The starting design is a 76-residue minibinder against deoxyuridine 5'-triphosphate nucleotidohydrolase. Its C-terminal strand pairs with a target strand, while its second and third helices lie against the neighbouring surface. All structures and binding effects here are computed, not measured.

Target sequence: MVNLKIKKIDDAAILPECAHEGDAGLDLFSVEEKVIKAGESALIGTGIQMELPPETEAQVRPRSGLALKHSITVLNSPGTIDEGYRGEVKIILINHGKEDFKVEKSMKIAQMVIKPVLKVKVEEVKELSSSDRGTGGFGSTGLKK

Starting binder sequence: QTEEELEAEFDALLEEFQNASMEDADDVMERAIEVLNKLVRLSGDKEKHYRLNYKMAESVATKPGGSGFVFIFLAH

Backbone model:
Amino acid sequence: MVNLKIKKIDDAAILPECAHEGDAGLDLFSVEEKVIKAGESALIGTGIQMELPPETEAQVRPRSGLALKHSITVLNSPGTIDEGYRGEVKIILINHGKEDFKVEKSMKIAQMVIKPVLKVKVEEVKELSSSDRGTGGFGSTGLKK
Amino acid sequence: QTEEELEAEFDALLEEFQNASMEDADDVMERAIEVLNKLVRLSGDKEKHYRLNYKMAESVATKPGGSGFVFIFLAH
């Protein structure tokens, strides 16, 4: 288990908290109240700064389900916060819906996951190792029993 | 301002964002968002709005030194 250091820079800020026990997701909360008209975008502050553990990044994604059940067609491009970033975490919300969306103070507006960042050296090879020793069309149960 | 002038301004702000220090990046991006919102209000062209939003997301993703901005699309 590693520590995620959080500094609040707004009295209304709420510390990221686990969305579900056992899941890695941490909720992020708005410190602002703002109406985002249909088709428009807004920059929403969270009132927090953070210090990521070494060799990690934060991946920020849409919050699951309940408060966002008004549908998100997501361009699948998770926002990444690099280890060295110390500024305020901010969310650009893009309202691609047909109705205005109201962001309220203390609203859960996103979810983030802390992930290890692997450093790799790319190596070209002529062959790859076998991935599976159970190569036959024979399942574990059906053909011999 | 015309659609063409606003789009040129938006492109210029995204270029400024790429070169902005961490201290200035928030302000530059907020200005870019304001221009984008003006374009949305003026045009109503949904395909253009997708393209410009994607361009903004790409600018954030490719910024030297990274940024703390994250995009979330809301739709119905």

Binder Gly68, Val70, Ile72 and Leu74 form backbone hydrogen bonds along the target from Lys90 to Gly97. Binder Met29, Ile33, Phe69 and Phe71 gather around target Ile92, while binder Asp26 and Arg41 form salt bridges with target Lys90 and Glu40, respectively. Each variant is made from and compared with the template, meaning the best design so far.

## Variant 1: F73S

Phe73, on the binder strand, rests against target Leu75 and Ile94. The F73S variant is predicted to bind as well as the template, which stays unchanged. Serine hydrogen-bonds to target His96, perhaps offsetting the lost packing.

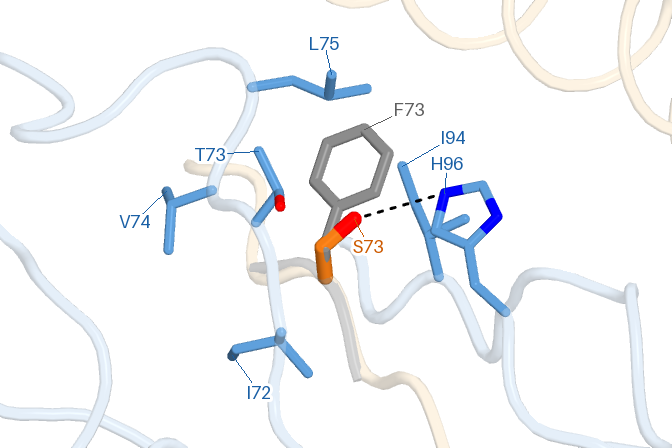
F73S near target Leu75, Ile94 and His96, with the old side chain gray, the new one orange and target residues blue. In every panel, a dashed line is a polar contact in that particular model; only those that persist from model to model count as bonds in the text.

## Variant 2: N53Y

Asn53, in the binder's third helix, touches target Ile94. With N53Y, predicted association is on par with the template. Tyrosine also reaches target Leu75 and His96, but the wider contact brings no evident benefit and is not kept.

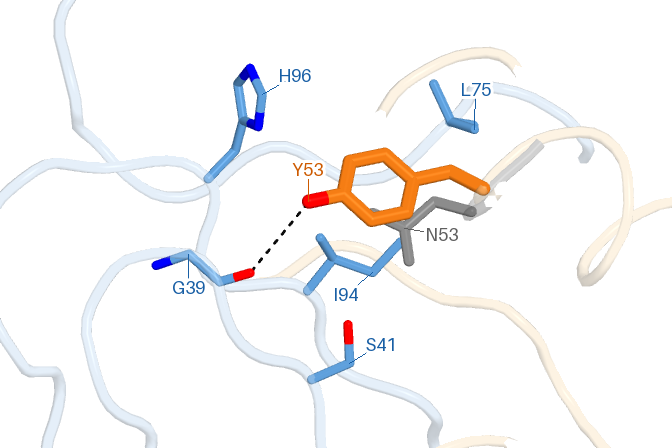
N53Y near target Leu75, Ile94 and His96.

## Variant 3: K46Q and L74H

Binder Lys46, in the third helix, has no stable target contact, while strand residue Leu74 meets target Leu68 and Phe101. Together, K46Q and L74H are computed to be binding-neutral and are dropped. Gln46 grazes target His96. His74 retains contact with target Phe101 and most of the backbone pairing, which may suffice.

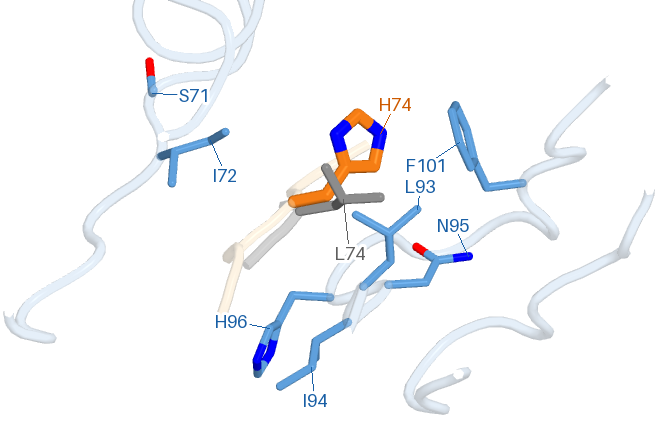
L74H near target Ile94, His96 and Phe101.

## Variant 4: V70S

The side chain of binder Val70 sits against target Val60, Gly79 and Ile81. The V70S variant is modelled as an equally good binder, so the template stands. Serine only brushes the target and loses the backbone bonds to target Lys90 and Ile92; the contacts do not explain this tolerance.

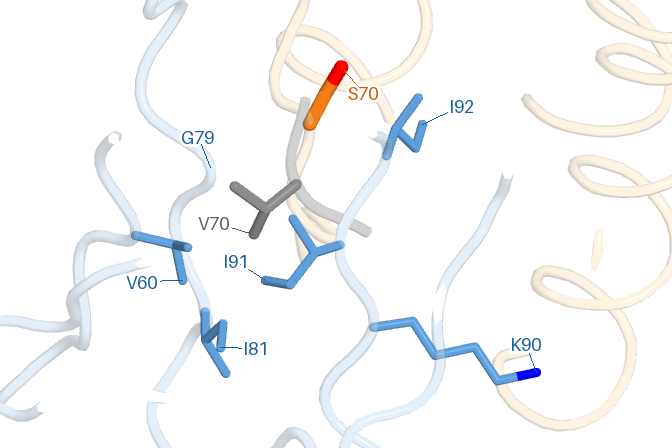
V70S near target Val60, Gly79 and Ile81.

## Variant 5: F69I

Phe69 begins the binder strand, touching target Leu43, Lys90 and Ile92. With F69I, predicted association is favored over the template, and this variant replaces it. Isoleucine keeps the Leu43 and Ile92 contacts. Its β-branched shape suits a strand and may fit this aliphatic patch better than a ring.

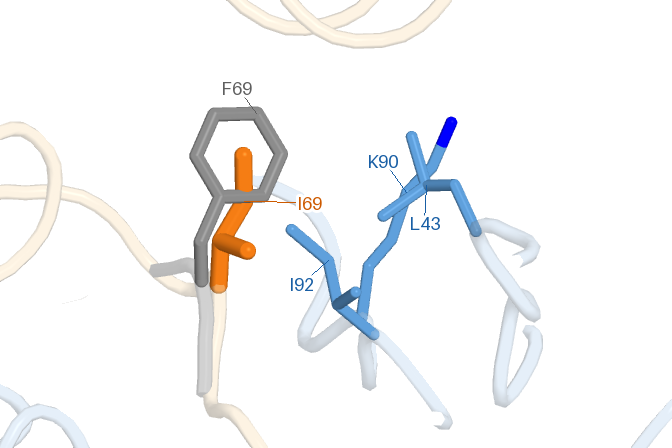
F69I near target Leu43, Lys90 and Ile92.

## Variant 6: Y54K and F73S

In the template, third-helix Tyr54 touches target Leu75, and Phe73 meets target Ile94 and His96. Together, Y54K and F73S are predicted to help binding, and both are carried forward. Lys54 makes no lasting contact here, while Ser73 hydrogen-bonds to target His96. F73S alone is neutral in the starting design, which hints at a role for Y54K or the combination, but Y54K is never tested alone.

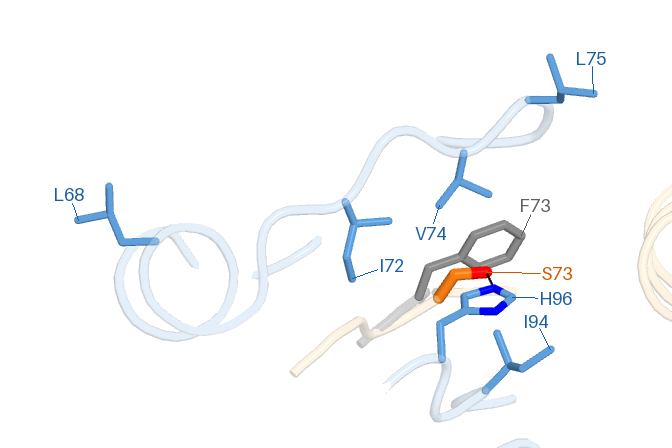
F73S near target Val74, Leu75, Ile94 and His96.

## Variant 7: V70A

Binder Val70 still contacts target Val60, Gly79 and Ile81. The V70A variant is expected to bind as well as the template and is not adopted. Alanine preserves the backbone pairing and the Val60 contact. As with serine, the result suggests that valine's bulk is dispensable.

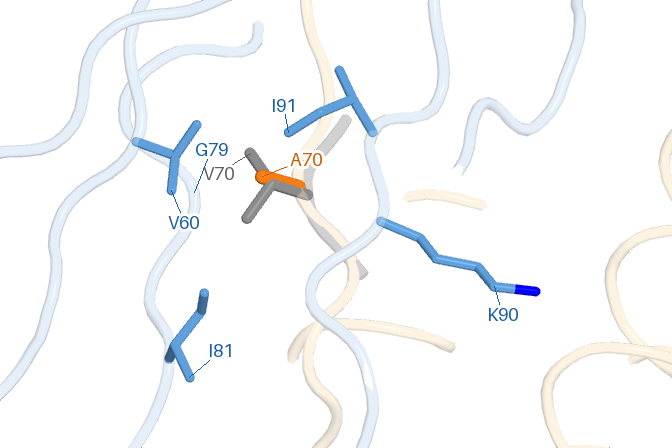
V70A near target Val60, Gly79 and Ile81.

## Variant 8: S73Y and H76T

Binder Ser73 hydrogen-bonds to target His96, and the terminal His76 leans on target Phe101. With S73Y and H76T, predicted association is disfavored relative to the template, which is retained.

Tyr73 trades the His96 bond for packing and backbone bonds around target Val74 and Leu75, while Thr76 only skims His96. Binder Arg41 and Leu74 also lose packing against target Glu40 and Leu93, respectively. The strand may have shifted, though neither substitution can be blamed alone.

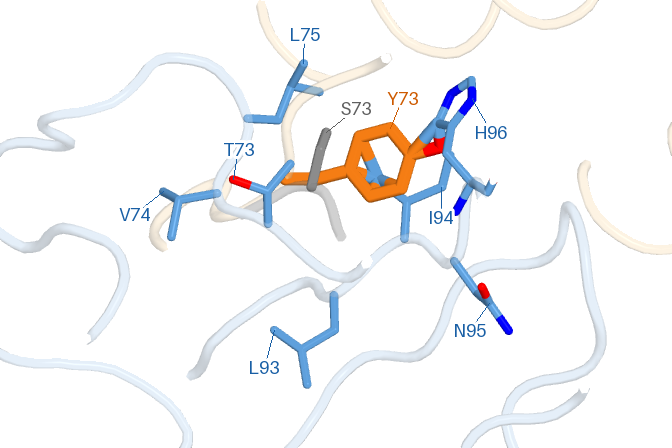
S73Y near target Val74, Leu75, Ile94 and His96.

## Variant 9: N37K and I69D

Asn37, in the binder's second helix, touches target Glu40 and hydrogen-bonds to the backbone of target Ser41. Binder Ile69 covers target Leu43 and Ile92. Together, N37K and I69D are predicted to hinder binding severely and are discarded. No reliable bound arrangement emerges. Burying a carboxylate against hydrophobic residues is a plausible cause, as is losing asparagine's hydrogen bond.

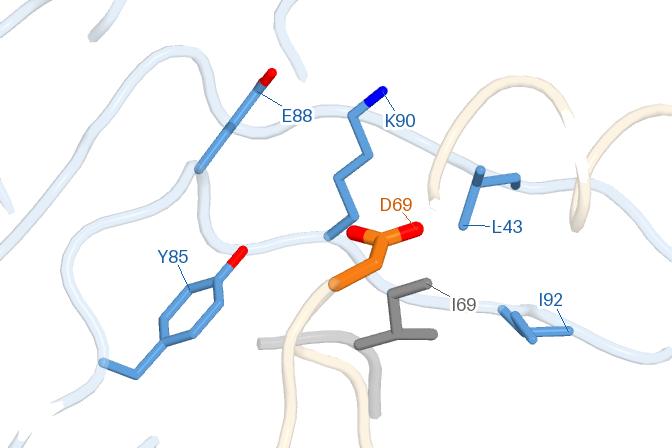
I69D laid onto the template's pose, near target Leu43, Lys90 and Ile92.

## Variant 10: G65I

Gly65, in the loop before the binder strand, has no persistent target contact. The G65I variant is predicted to match the template, which stays. Isoleucine also remains clear of the target, and some contacts lapse elsewhere without evident cost, including a salt bridge from binder Glu30 to target Lys34.

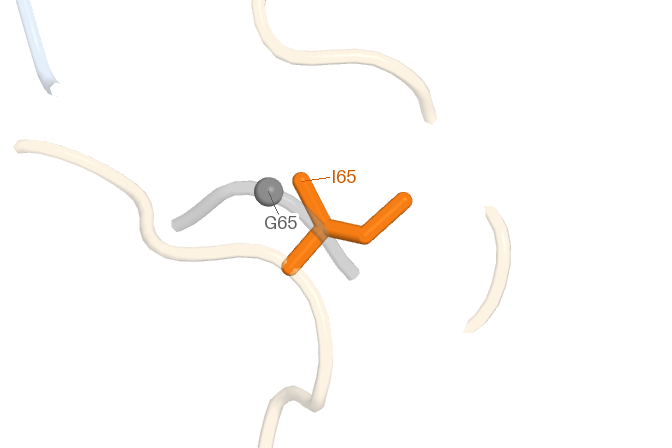
G65I, with no target residue close enough to draw.

## Variant 11: M29E and G68L

Met29, in the binder's second helix, touches target Ile92, and loop residue Gly68 pairs with the backbone of target Lys90. With M29E and G68L, computed association is strongly disfavored relative to the template, and neither is kept. The binder cannot be placed with confidence. Glutamate may bring charge into the hydrophobic cluster, or leucine may strain the entry to the strand.

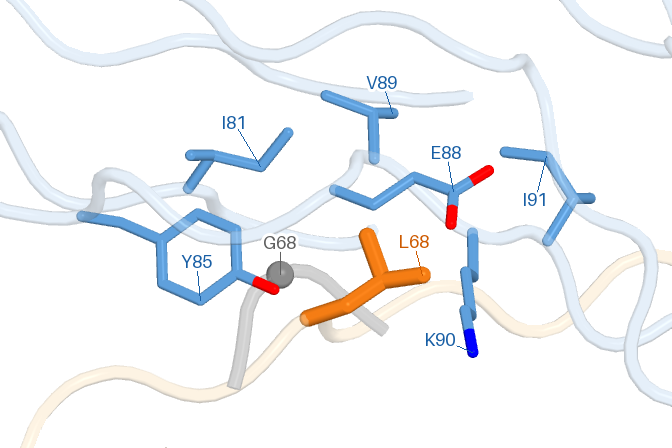
G68L near target Tyr85, Val89 and Lys90.

## Variant 12: M22L

Binder Met22 lies in a loop against target Tyr85 and Gly87. M22L is modelled as binding-neutral, so methionine stays. Leucine reaches the same residues, consistent with an exchange between similarly sized hydrophobic side chains.

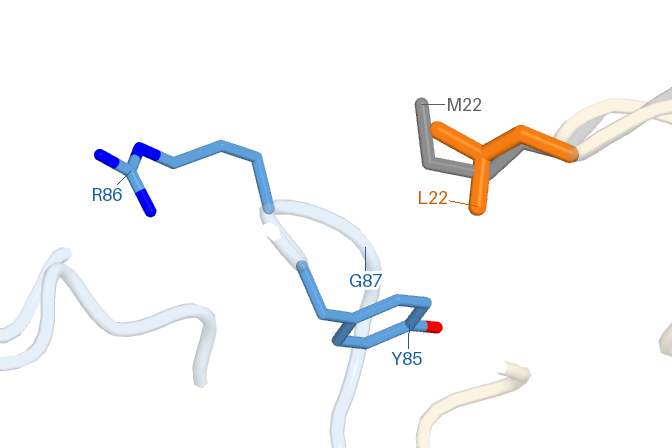
M22L near target Tyr85, Arg86 and Gly87.

## Variant 13: K54R

Lys54 of the template has no regular partner on the target. The K54R variant is predicted to be an equally good binder and is not taken forward. Arginine keeps the charge and likewise finds no partner, which probably explains the tie.

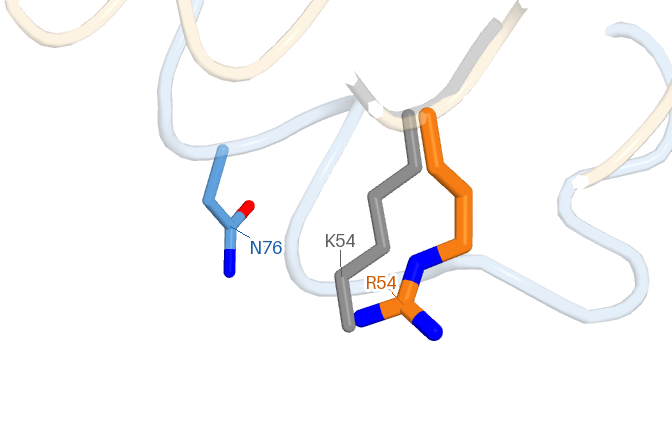
K54R near target Asn76.

## Variant 14: K54N and H76S

Binder Lys54 is largely free of the target, whereas His76 touches target Phe101. With K54N and H76S, expected association is on par with the template, which stands. Asn54 brushes target Thr73 through Leu75, and Ser76 grazes target Gly97 and Lys98. Neither the charge at binder position 54 nor the ring at 76 appears essential.

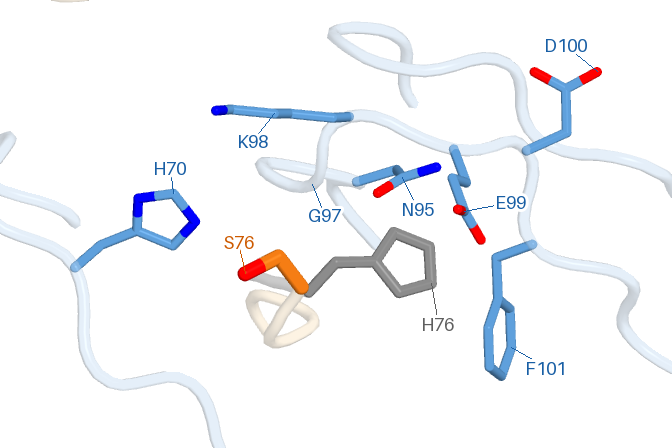
H76S near target Gly97, Lys98 and Phe101.

## Variant 15: S73I

Binder Ser73 forms its hydrogen bond with target His96. S73I is predicted to be binding-neutral, and serine is retained. Isoleucine lies against target Leu75, Ile94 and His96, again suggesting that packing and a hydrogen bond can stand in for each other here.

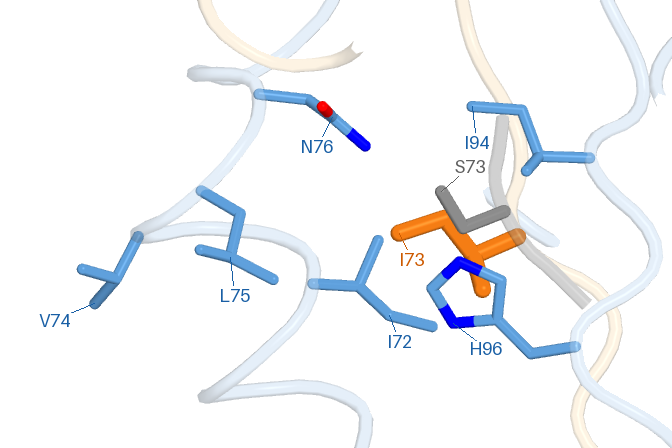
S73I near target Leu75, Ile94 and His96.

## Variant 16: F71V

Phe71, midway along the binder strand, covers target Ile92 and Ile94. The F71V variant is predicted to be a better binder than the template and takes its place. Valine keeps both contacts, and binder Met56 now reaches target Ile94, although binder Met22 leaves target Gly87. The smaller, strand-favoring side chain may let the third helix settle closer.

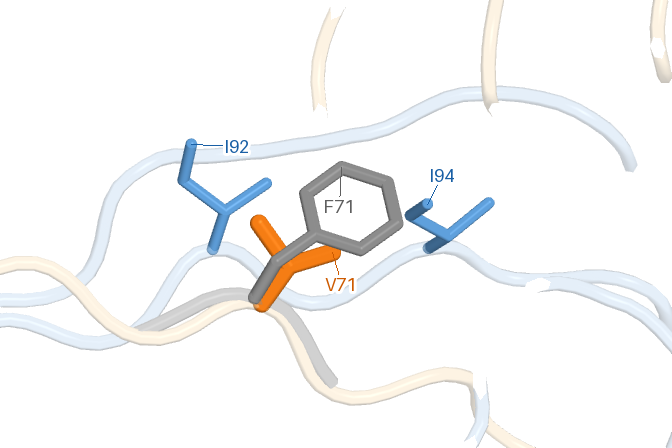
F71V near target Ile92 and Ile94.

## The resulting design

The best design overall carries Y54K, F69I, F71V and F73S. It is predicted to bind far better than the start, with a confidently modelled interface in which binder Lys54 and Ala57 touch target Leu75.

Final binder sequence: QTEEELEAEFDALLEEFQNASMEDADDVMERAIEVLNKLVRLSGDKEKHYRLNKKMAESVATKPGGSGIVVISLAH

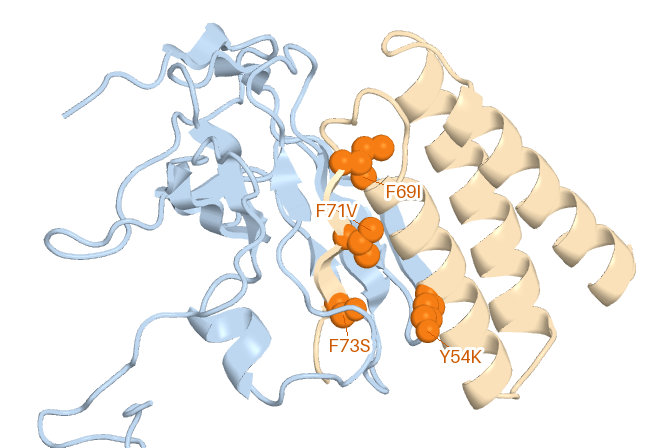
The whole final complex, with the target pale blue, the binder pale orange and side chains that differ from the start as orange spheres.

For this target, the predictions favor a strand paired through the backbone at binder positions 68, 70, 72 and 74, with compact, β-branched hydrophobic residues rather than phenylalanine at 69 and 71, over target Leu43, Ile92 and Ile94. Binder Ile33 and Ile72 add hydrophobic packing, and Asp26 and Arg41 add salt bridges, though none of these is varied.

Binder position 73 accepts serine or a hydrophobic residue, and lysine, arginine and asparagine all appear acceptable at 54. Positions 22, 65, 70 and 74 tolerate the substitutions tried. The predictions favor keeping binder Met29, Asn37 and Gly68, and disfavor S73Y combined with H76T. Above all, they argue against acidic side chains facing target Ile92, with the caveat that each such substitution comes paired with another.